The starting design is a nanobody set against the IPT/TIG domain of mouse NFATc4, a transcription factor.

Target: PQVETYSPSACSVRGGEELVLTGSNFLPDSKVVFIERGPDGKLQWEEEAAVNRLQSSEVTLTLTIPEYSNKRVSRPVQVYFYVSNGRRKRSPTQSFKF

Starting nanobody: QVQLVESGGGLVQAGGSLRLSCAASGYSISDFVMGWFRQAPGKEREGVAAMYNVDGQILYADSVKGRFTISRDKGKNTVYLQMDSLKPEDTATYYCAAWDILDDPEERGQWGQGTQVTVSS

This is the structural model for those sequences.
């Protein structure tokens, strides 16, 4: 899959806002996964977003932004997300801020 | 496929500075993370600094924040680690690594051979 555009690019740590992705090769079972990595490359956080299948298509994914793990952050947190169509079928990662 | 070669290590007195270089050869690194790790004798290898090329995010271990700076040379596929205000506890073998943001660098990363940094008091 490929992601061409997405909106918004930032959200409160509580999540719950809608994120709309535009791209290609989205499938009915495509998943959107948010991740955070540390300076050692280790996974700090990973969460699968809830996809609204009724408002999604082969070129559009509509999802609910998940809650970030630490609601007490004092500054923006840079995370990433990607679209997965299964093993080895992942989009490039996209930047996102809480 | 990607080969990494570190240079710039050596012996330096506490409070001094060194600049490490890591030259990458091979394909584009647009989706790769490039970073520095270090391992002192008898210790586990630890991450020191990482540069996420997708958006330019830079992360540092708490122990080096404010003293070390990671940077890269546009067009040469070279990543640097400027190490200032060095302390004896910074003594270690420093490794350059490149890895996919979706992977664990210990499992699927490309690693250099390492360069020794020794900080004397």
């Amino acid at each position: 899959p490929q992601v061409e555009t997405y909106s918004p690019s930032a959200c409160s740590v509580r999540g719950g806002e809608e994120l709309v992705l535009t791209g290609s090769n989205f499938l009915p079972d495509s998943k959107v996964v948010f991740i955070e990595r540390g300076p050692d490359g280790k996974l700090q956080w990973e969460e699968e977003a809830a996809v609204n299948r009724l408002q999604s298509s082969e070129v559009t994914l509509t999802l609910t932004i998940p809650e970030y793990s630490n609601k007490r952050v004092s500054r923006p947190v840079q995370v990433y997300f990607y679209v997965s169509n299964g093993r080895r079928k992942r989009s490039p990662t996209q930047s996102f801020k809480f | 496929q990607v080969q990494l070669v570190e240079s710039g290590g050596g012996l330096v007195q506490a409070g001094g500075s060194l600049r490490l270089s890591c030259a990458a050869s091979g394909y584009s690194i647009s989706d790769f993370v490039m970073g520095w790790f270090r391992q002192a004798p008898g210790k586990e290898r630890e991450g020191v600094a990482a540069m996420y090329n997708v958006d330019g995010q830079i992360l540092y271990a708490d122990s080096v924040k404010g003293r070390f700076t990671i940077s890269r040379d546009k067009g040469k596929n070279t990543v640097y680690l400027q190490m200032d205000s060095l302390k004896p506890e910074d003594t270690a073998t420093y490794y350059c690594a490149a890895w996919d943001i979706l992977d664990d660098p210990e499992e699927r990363g490309q690693w250099g051979q390492g360069t020794q940094v020794t900080v004397s008091s």

Residues are numbered sequentially along each chain, not by an antibody scheme. The nanobody's CDR2 lies across the target's strand residues R37, Q78, Y80 and S95 and reaches the loop at G38 and P39. CDR3 touches the target's R37, G41, Y80, Y82, R90 and T93, while framework residue F37 rests on the target's D40. All structures and effects here come from computation and interface scoring, with no experiment behind them. Each step mutates the nanobody and is compared with the best design so far.

What does S30->D do, at a CDR1 position with no lasting contact with the target? The variant is more likely to bind, by the model, and becomes the best design so far. D30 makes no steady contact either, and the binder's Y52 stops packing on the target's Y80. Extra negative charge may suit this arginine-rich surface, but the contacts do not explain the gain.

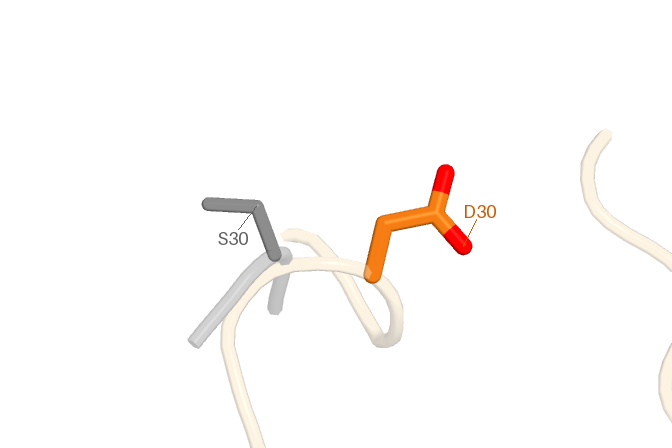
S30->D has no target residue near enough to draw; the close-ups show old side chains in gray, new ones in orange and target residues in blue. Each close-up shows one of several predicted models, with close polar atoms joined by dashes; the text follows the consensus of the predictions, so the two can differ.

In CDR3, P105 packs against the target's G41. How does P105->N fare? It is predicted to weaken binding greatly and is dropped. The model can no longer place the nanobody with confidence. Proline restricts the backbone, so it may hold CDR3 in a shape that a flexible asparagine cannot maintain.

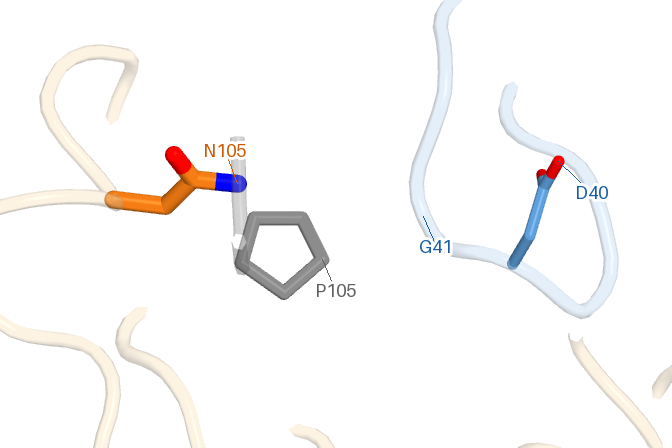
P105->N is shown with the target's D40 and G41.

What follows from pairing M34->V in CDR1 with Q57->N in CDR2? M34 has no steady target contact, while Q57 packs on the target's Q78 and hydrogen-bonds to its Y80. The pair is inferior by the score and is not kept. V34 stays out of contact. The shorter N57 still touches Q78 but loses the hydrogen bond, and the binder's Y52 returns to Y80. The cost could come from either mutation.

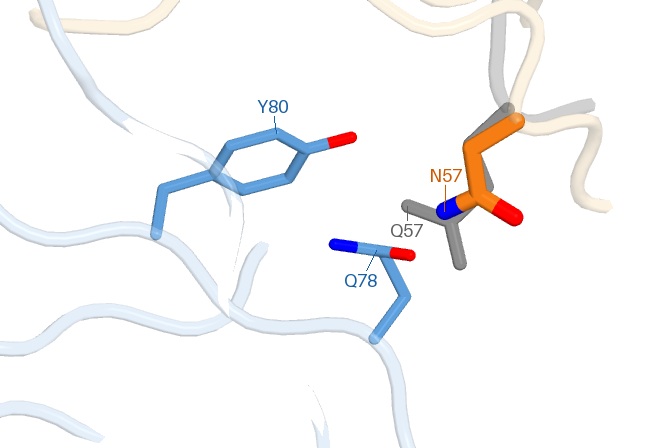
Q57->N is shown with the target's Q78 and Y80.

Suppose the proline resting on the target's G41 gives way to an aromatic ring, P105->F. What then? By the model, this variant is much less likely to bind, so the proline stays. No reliable pose emerges. With both a polar and a hydrophobic replacement faring badly, proline's compact, rigid shape is probably what counts.

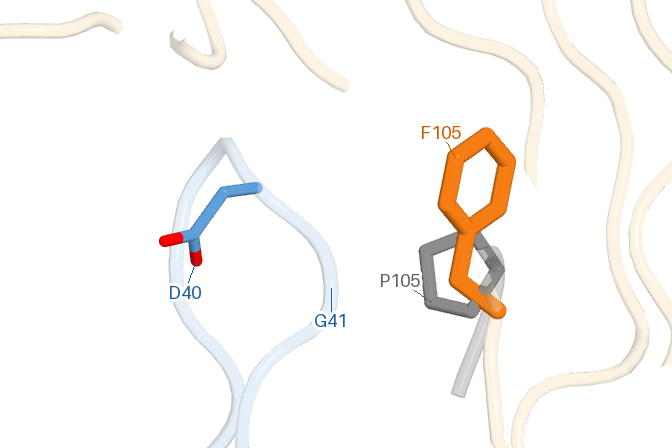
P105->F is shown with the target's D40 and G41.

The binder's Y52, in CDR2, packs on the target's R37 and hydrogen-bonds to the backbone of G38, while W99 in CDR3 lies against the target's G41. What is the effect of Y52->V with W99->S? The result is far inferior by the score and is discarded. Its placement on the target is uncertain. Removing two large aromatics probably strips away much of the packing surface, though their shares cannot be separated.

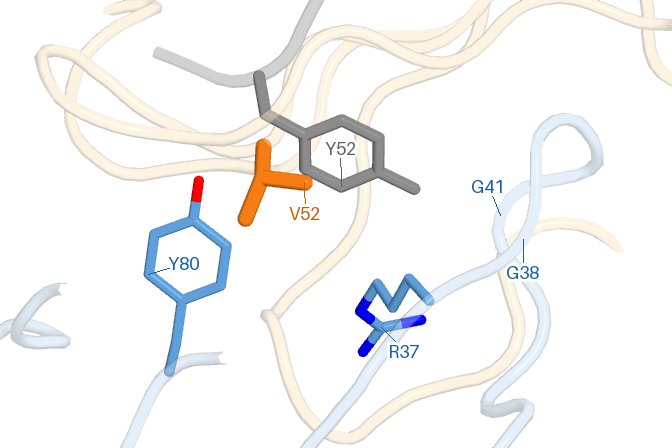
Y52->V is shown with the target's R37, G38, G41 and Y80.

How does the interface respond to I101->N? This CDR3 isoleucine packs on the target's Y80 and T93, and its backbone hydrogen-bonds to R37. Predicted binding is about the same, and the design keeps I101. N101 preserves the backbone bond, loses the packing on Y80 and adds a hydrogen bond to T93, which it still touches. The polar contact appears to make up for the hydrophobic one.

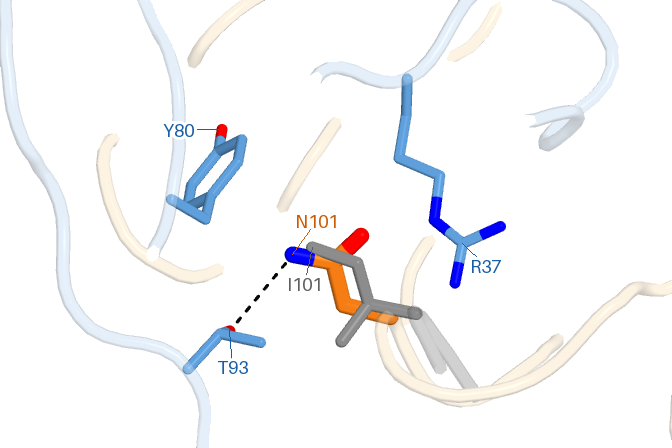
I101->N is shown with the target's R37, Y80 and T93.

E106 in CDR3 only grazes the target's K42. What comes of E106->Y? The mutation is predicted to weaken binding and is set aside. The model finds no pose it can trust. Losing a negative charge near a basic surface could be responsible, as could a change in the loop's shape, but so faint a contact explains little.

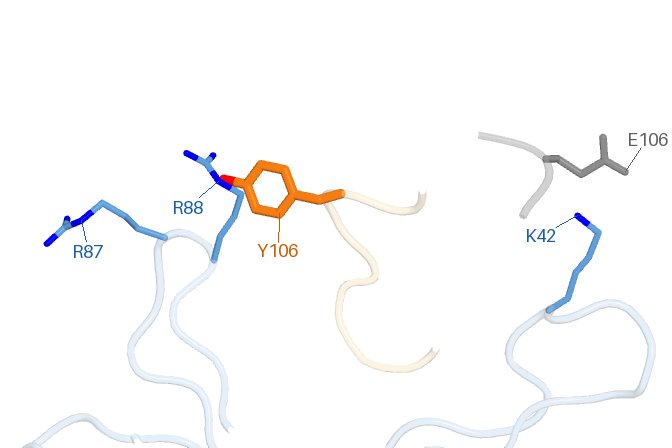
E106->Y is shown with the target's K42, R87 and R88.

What happens when Q57->F is combined with L102->I? Q57 touches the target's Q78 and hydrogen-bonds to Y80. L102, in CDR3, packs on the target's Y82 and R90 and bonds to R37 through its backbone. The variant is far superior by the score, and both mutations are carried forward.

F57 still packs on Q78, without the hydrogen bond. I102 retains the leucine's contacts and also reaches the target's R88. CDR1 joins in, as the binder's D31 forms a salt bridge with the target's R90, packs on P92 and hydrogen-bonds to the backbone of T93. Meanwhile, Y52 gives up its packing on R37 and its bond to G38, and the binder's D55 loses a bond to Q78. The nanobody seems to settle differently, engaging more of the target's arginine-bearing loop. This step alone cannot credit either mutation.

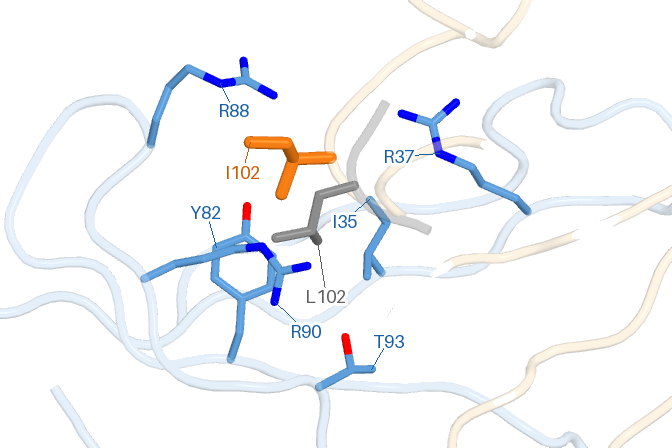
L102->I is shown with the target's I35, R37, Y82, R88, R90 and T93.

D100 in CDR3 forms a salt bridge with the target's R90. What does the similarly sized but neutral D100->N do? It makes the nanobody much less likely to bind, by the model, and is rejected. N100 has no steady contact. The binder's D31 also loses its bridge to R90, I102 leaves R88 and V54 leaves T93. New contacts from D55 to the target's Q78 and from I101 to T93 do not compensate. The charge at 100 probably anchors the arginine loop for its neighbors as well.

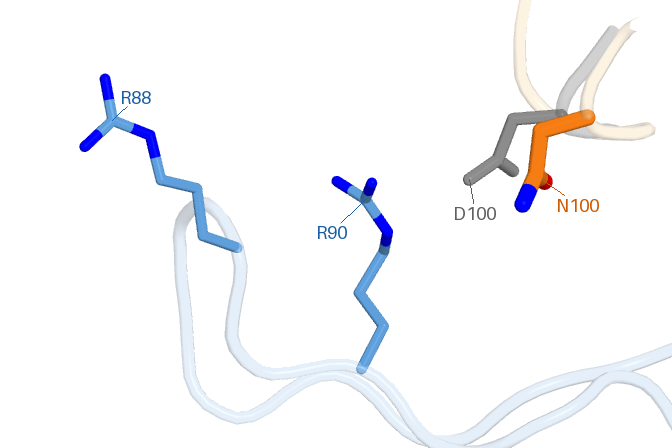
D100->N is shown with the target's R88 and R90.

What if I102->L restores the leucine while F57 remains? The isoleucine packs on the target's Y82, R88 and R90, with a backbone bond to R37. A large weakening of binding is predicted, and I102 is retained. The variant has no dependable pose. This isolates position 102 and shows that isoleucine matters when F57 is present. Since the two side chains are isomers, the likely reason is shape: branching next to the backbone may steady the loop and fit this patch better.

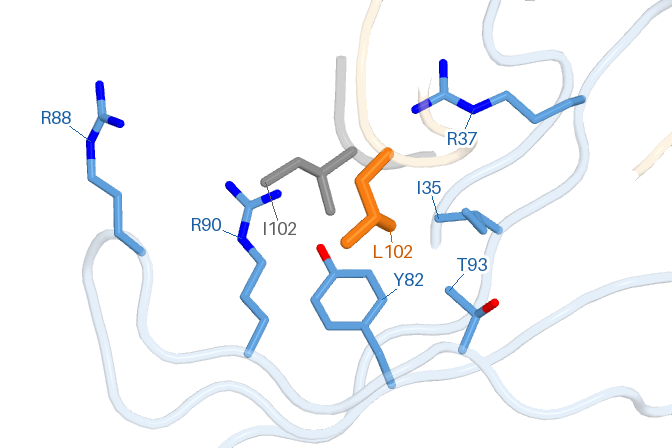
I102->L is shown with the target's I35, R37, Y82, R88 and R90.

The binder's Y52 now hydrogen-bonds to the backbone of the target's R37 and packs on Y80, while F57 lies on Q78. How do Y52->V and F57->I fare together? They are far inferior by the score, and neither is adopted. The model cannot settle on a binding position. Short, branched side chains may cover these strands less well than flat rings, and valine cannot make tyrosine's side-chain hydrogen bond. Either mutation could be responsible.

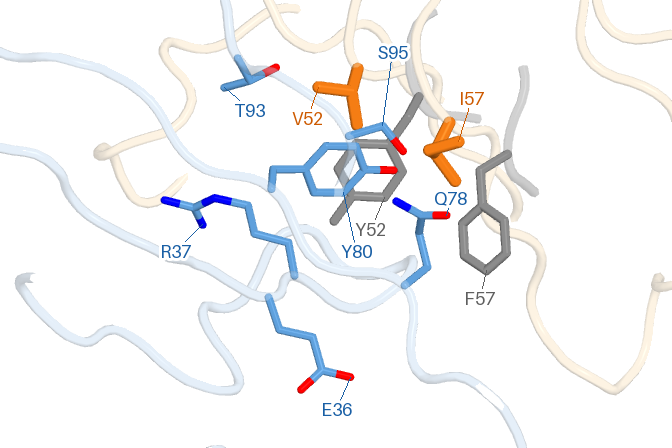
Y52->V and F57->I are shown with the target's R37, Q78 and Y80.

N53 sits in CDR2 without any steady target contact. What is the result of N53->M? It is predicted to strengthen binding, giving a new best design so far. M53 has no lasting contact either. An indirect effect on the shape of CDR2 is possible, but the contacts offer no explanation.

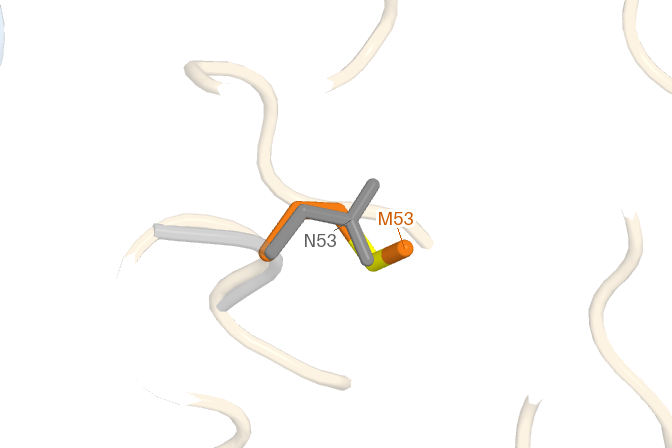
N53->M is shown, with no target residue near enough to draw.

What about Y52->T with D55->N? Both CDR2 residues pack on the target's Y80. Y52 also hydrogen-bonds to the backbone of R37, and D55 to Y80 and S95. The model rates the pair much less likely to bind, and it is left behind. No convincing pose is found. Threonine lacks tyrosine's reach and asparagine is a weaker hydrogen-bond acceptor than aspartate, so either could loosen the hold around Y80.

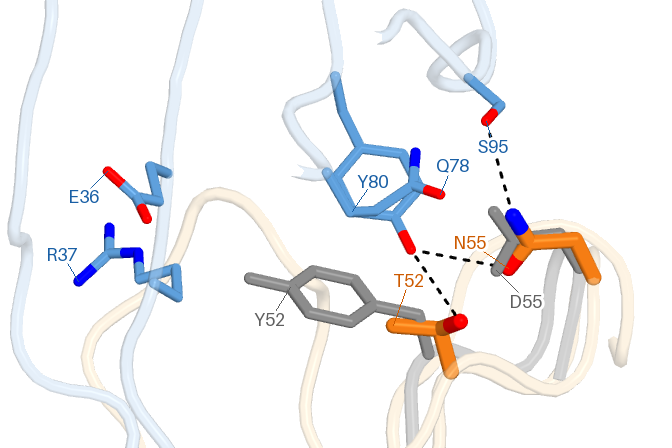
Y52->T and D55->N are shown with the target's R37, Q78, Y80 and S95.

F57 packs on the target's Q78, and D103 in CDR3 makes a salt bridge with R88 and a backbone bond to R37. What do F57->V and D103->S bring? They are predicted to weaken binding sharply and are not carried forward. V57 still touches Q78. S103 keeps the backbone bond but loses the bridge, while the binder's D104 gains one with R37. The missing charge at R88 is a plausible cause, although the smaller side chain at 57 may contribute.

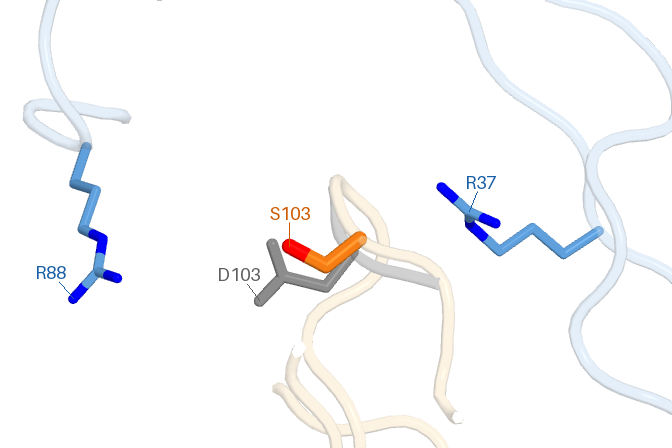
D103->S is shown with the target's R37 and R88.

How does D55->A fare alone, given that this aspartate packs on the target's Y80 and hydrogen-bonds to Y80 and S95? It is far inferior by the score, so D55 stays. The pose becomes uncertain. A methyl group cannot accept hydrogen bonds from those two hydroxyls, which suggests that the bonds help fix CDR2 on the strands.

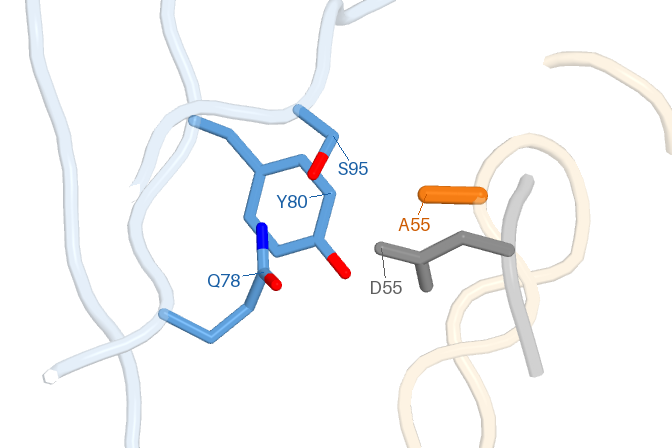
D55->A is shown with the target's Q78, Y80 and S95.

What does Y52->R do, putting a long, charged side chain where tyrosine meets the target's Y80 and the backbone of R37? The nanobody is much less likely to bind, by the model, and keeps its tyrosine. R52 still packs on Y80, but its hydrogen bonds go to the side chain and backbone of T93. The binder's V54 loses its packing on Y80 and T93, and D55 its bond to Y80, although I101 gains contact with T93 and I102 with the target's I35. Arginine appears to disturb its CDR2 neighbors, and size alone evidently does not replace tyrosine.

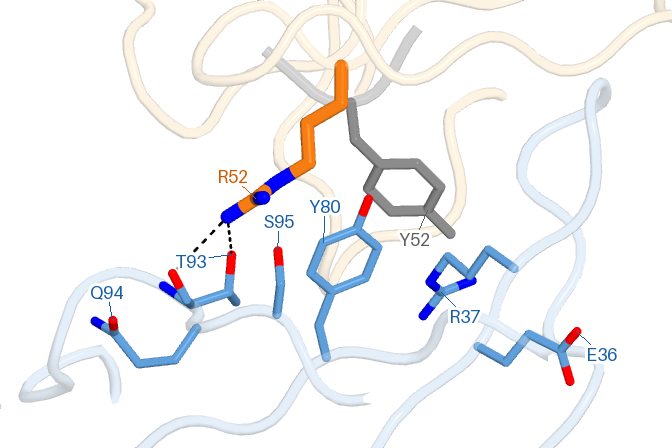
Y52->R is shown with the target's R37, Y80 and T93.

L59 in CDR2 packs on the target's G38 and P39. What happens if L59->R accompanies Y52->S, at the tyrosine bridging the target's R37 and Y80? Binding is predicted to be much weaker, and both mutations are dropped. Yet R59 keeps the packing and adds a salt bridge to the target's E36 and bonds to the backbones of R37 and Q78. S52 touches and hydrogen-bonds to Y80 but loses the bond to R37, and the binder's V54 leaves T93. Losing tyrosine fits the other results at 52, though R59 is not tested separately. Added polar contacts do not guarantee a better prediction.

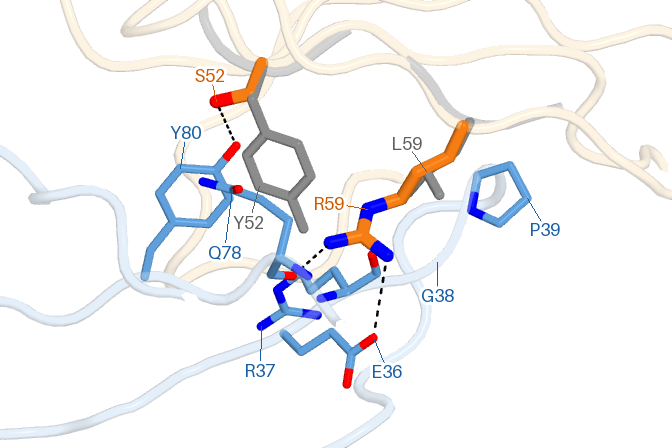
Y52->S and L59->R are shown with the target's E36, R37, G38, P39, Q78 and Y80.

What is the outcome of D31->V with I102->M? D31 bridges to the target's R90, packs on P92 and T93, and hydrogen-bonds to T93. I102 packs on Y82, R88 and R90 and has a backbone bond to R37. The combination is far inferior by the score and is discarded. V31 merely brushes R90. M102 keeps its other contacts but misses R88, as leucine did, and the binder's D100 loses a salt bridge to R88. Both mutations plausibly loosen the grip on the arginine loop.

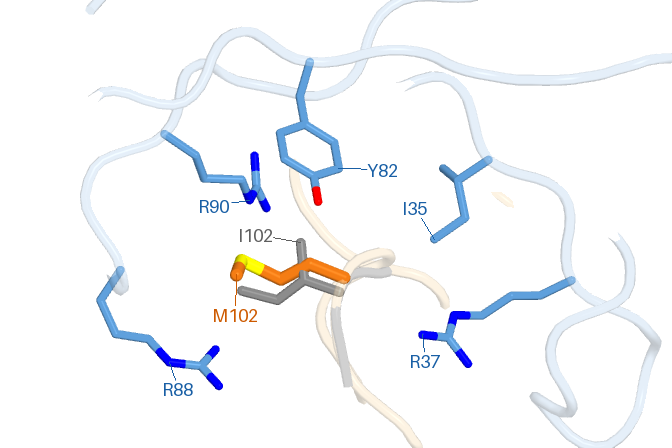
I102->M is shown with the target's I35, R37, Y82, R88 and R90.

D104 in CDR3 has only a glancing contact with the target's R37. What does D104->N change? The variant is about as likely to bind, by the model, and D104 remains. N104 touches R37 just as lightly. Unlike the aspartate at 100, this one forms no steady salt bridge, which may be why its charge is dispensable.

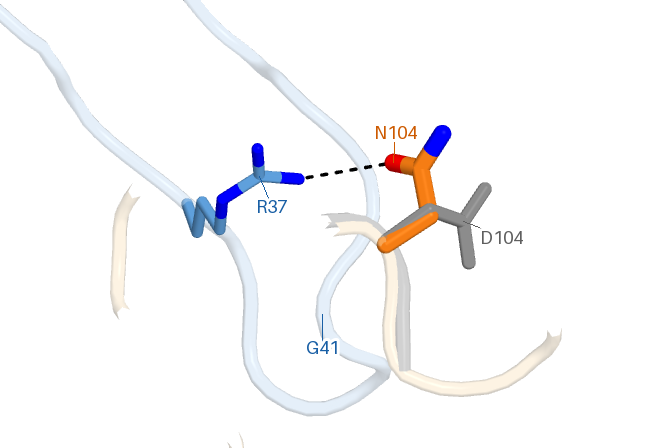
D104->N is shown with the target's R37 and G41.

The best design overall carries S30->D, N53->M, Q57->F and L102->I. It is far superior to the start by the score, and its interface is predicted with confidence.

Final nanobody: QVQLVESGGGLVQAGGSLRLSCAASGYSIDDFVMGWFRQAPGKEREGVAAMYMVDGFILYADSVKGRFTISRDKGKNTVYLQMDSLKPEDTATYYCAAWDIIDDPEERGQWGQGTQVTVSS

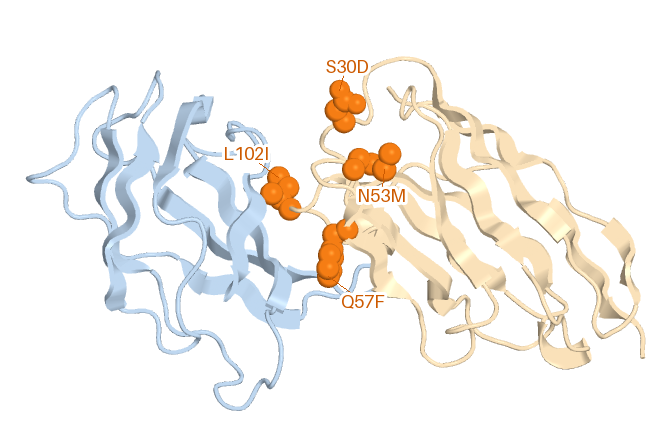
The final complex has the target in pale blue and the binder in pale orange, with side chains that differ from the start as orange spheres.

The predictions favor a binder that meets the target's R88 and R90 with well-placed carboxylates. Binder D100 has the clearest support, while D31 and D103 also form salt bridges but were changed only in pairs. Beside them, position 102 favors isoleucine against the target's Y82 and both arginines. The binder's backbone at 101 to 103 hydrogen-bonds to the target's R37, and the rigid P105 is preferred against G41.

Around the target's Y80, the model favors tyrosine at binder position 52 and a hydrogen-bonding aspartate at 55. F57 covers the target's Q78, though its own contribution is unresolved. Binder D30 and M53 improve the prediction without steady contact, and positions 101 and 104 tolerate asparagine. The predictions argue against neutralizing the salt-bridging aspartates, replacing Y52 or P105, trimming D55, returning to leucine at 102, or putting tyrosine at 106.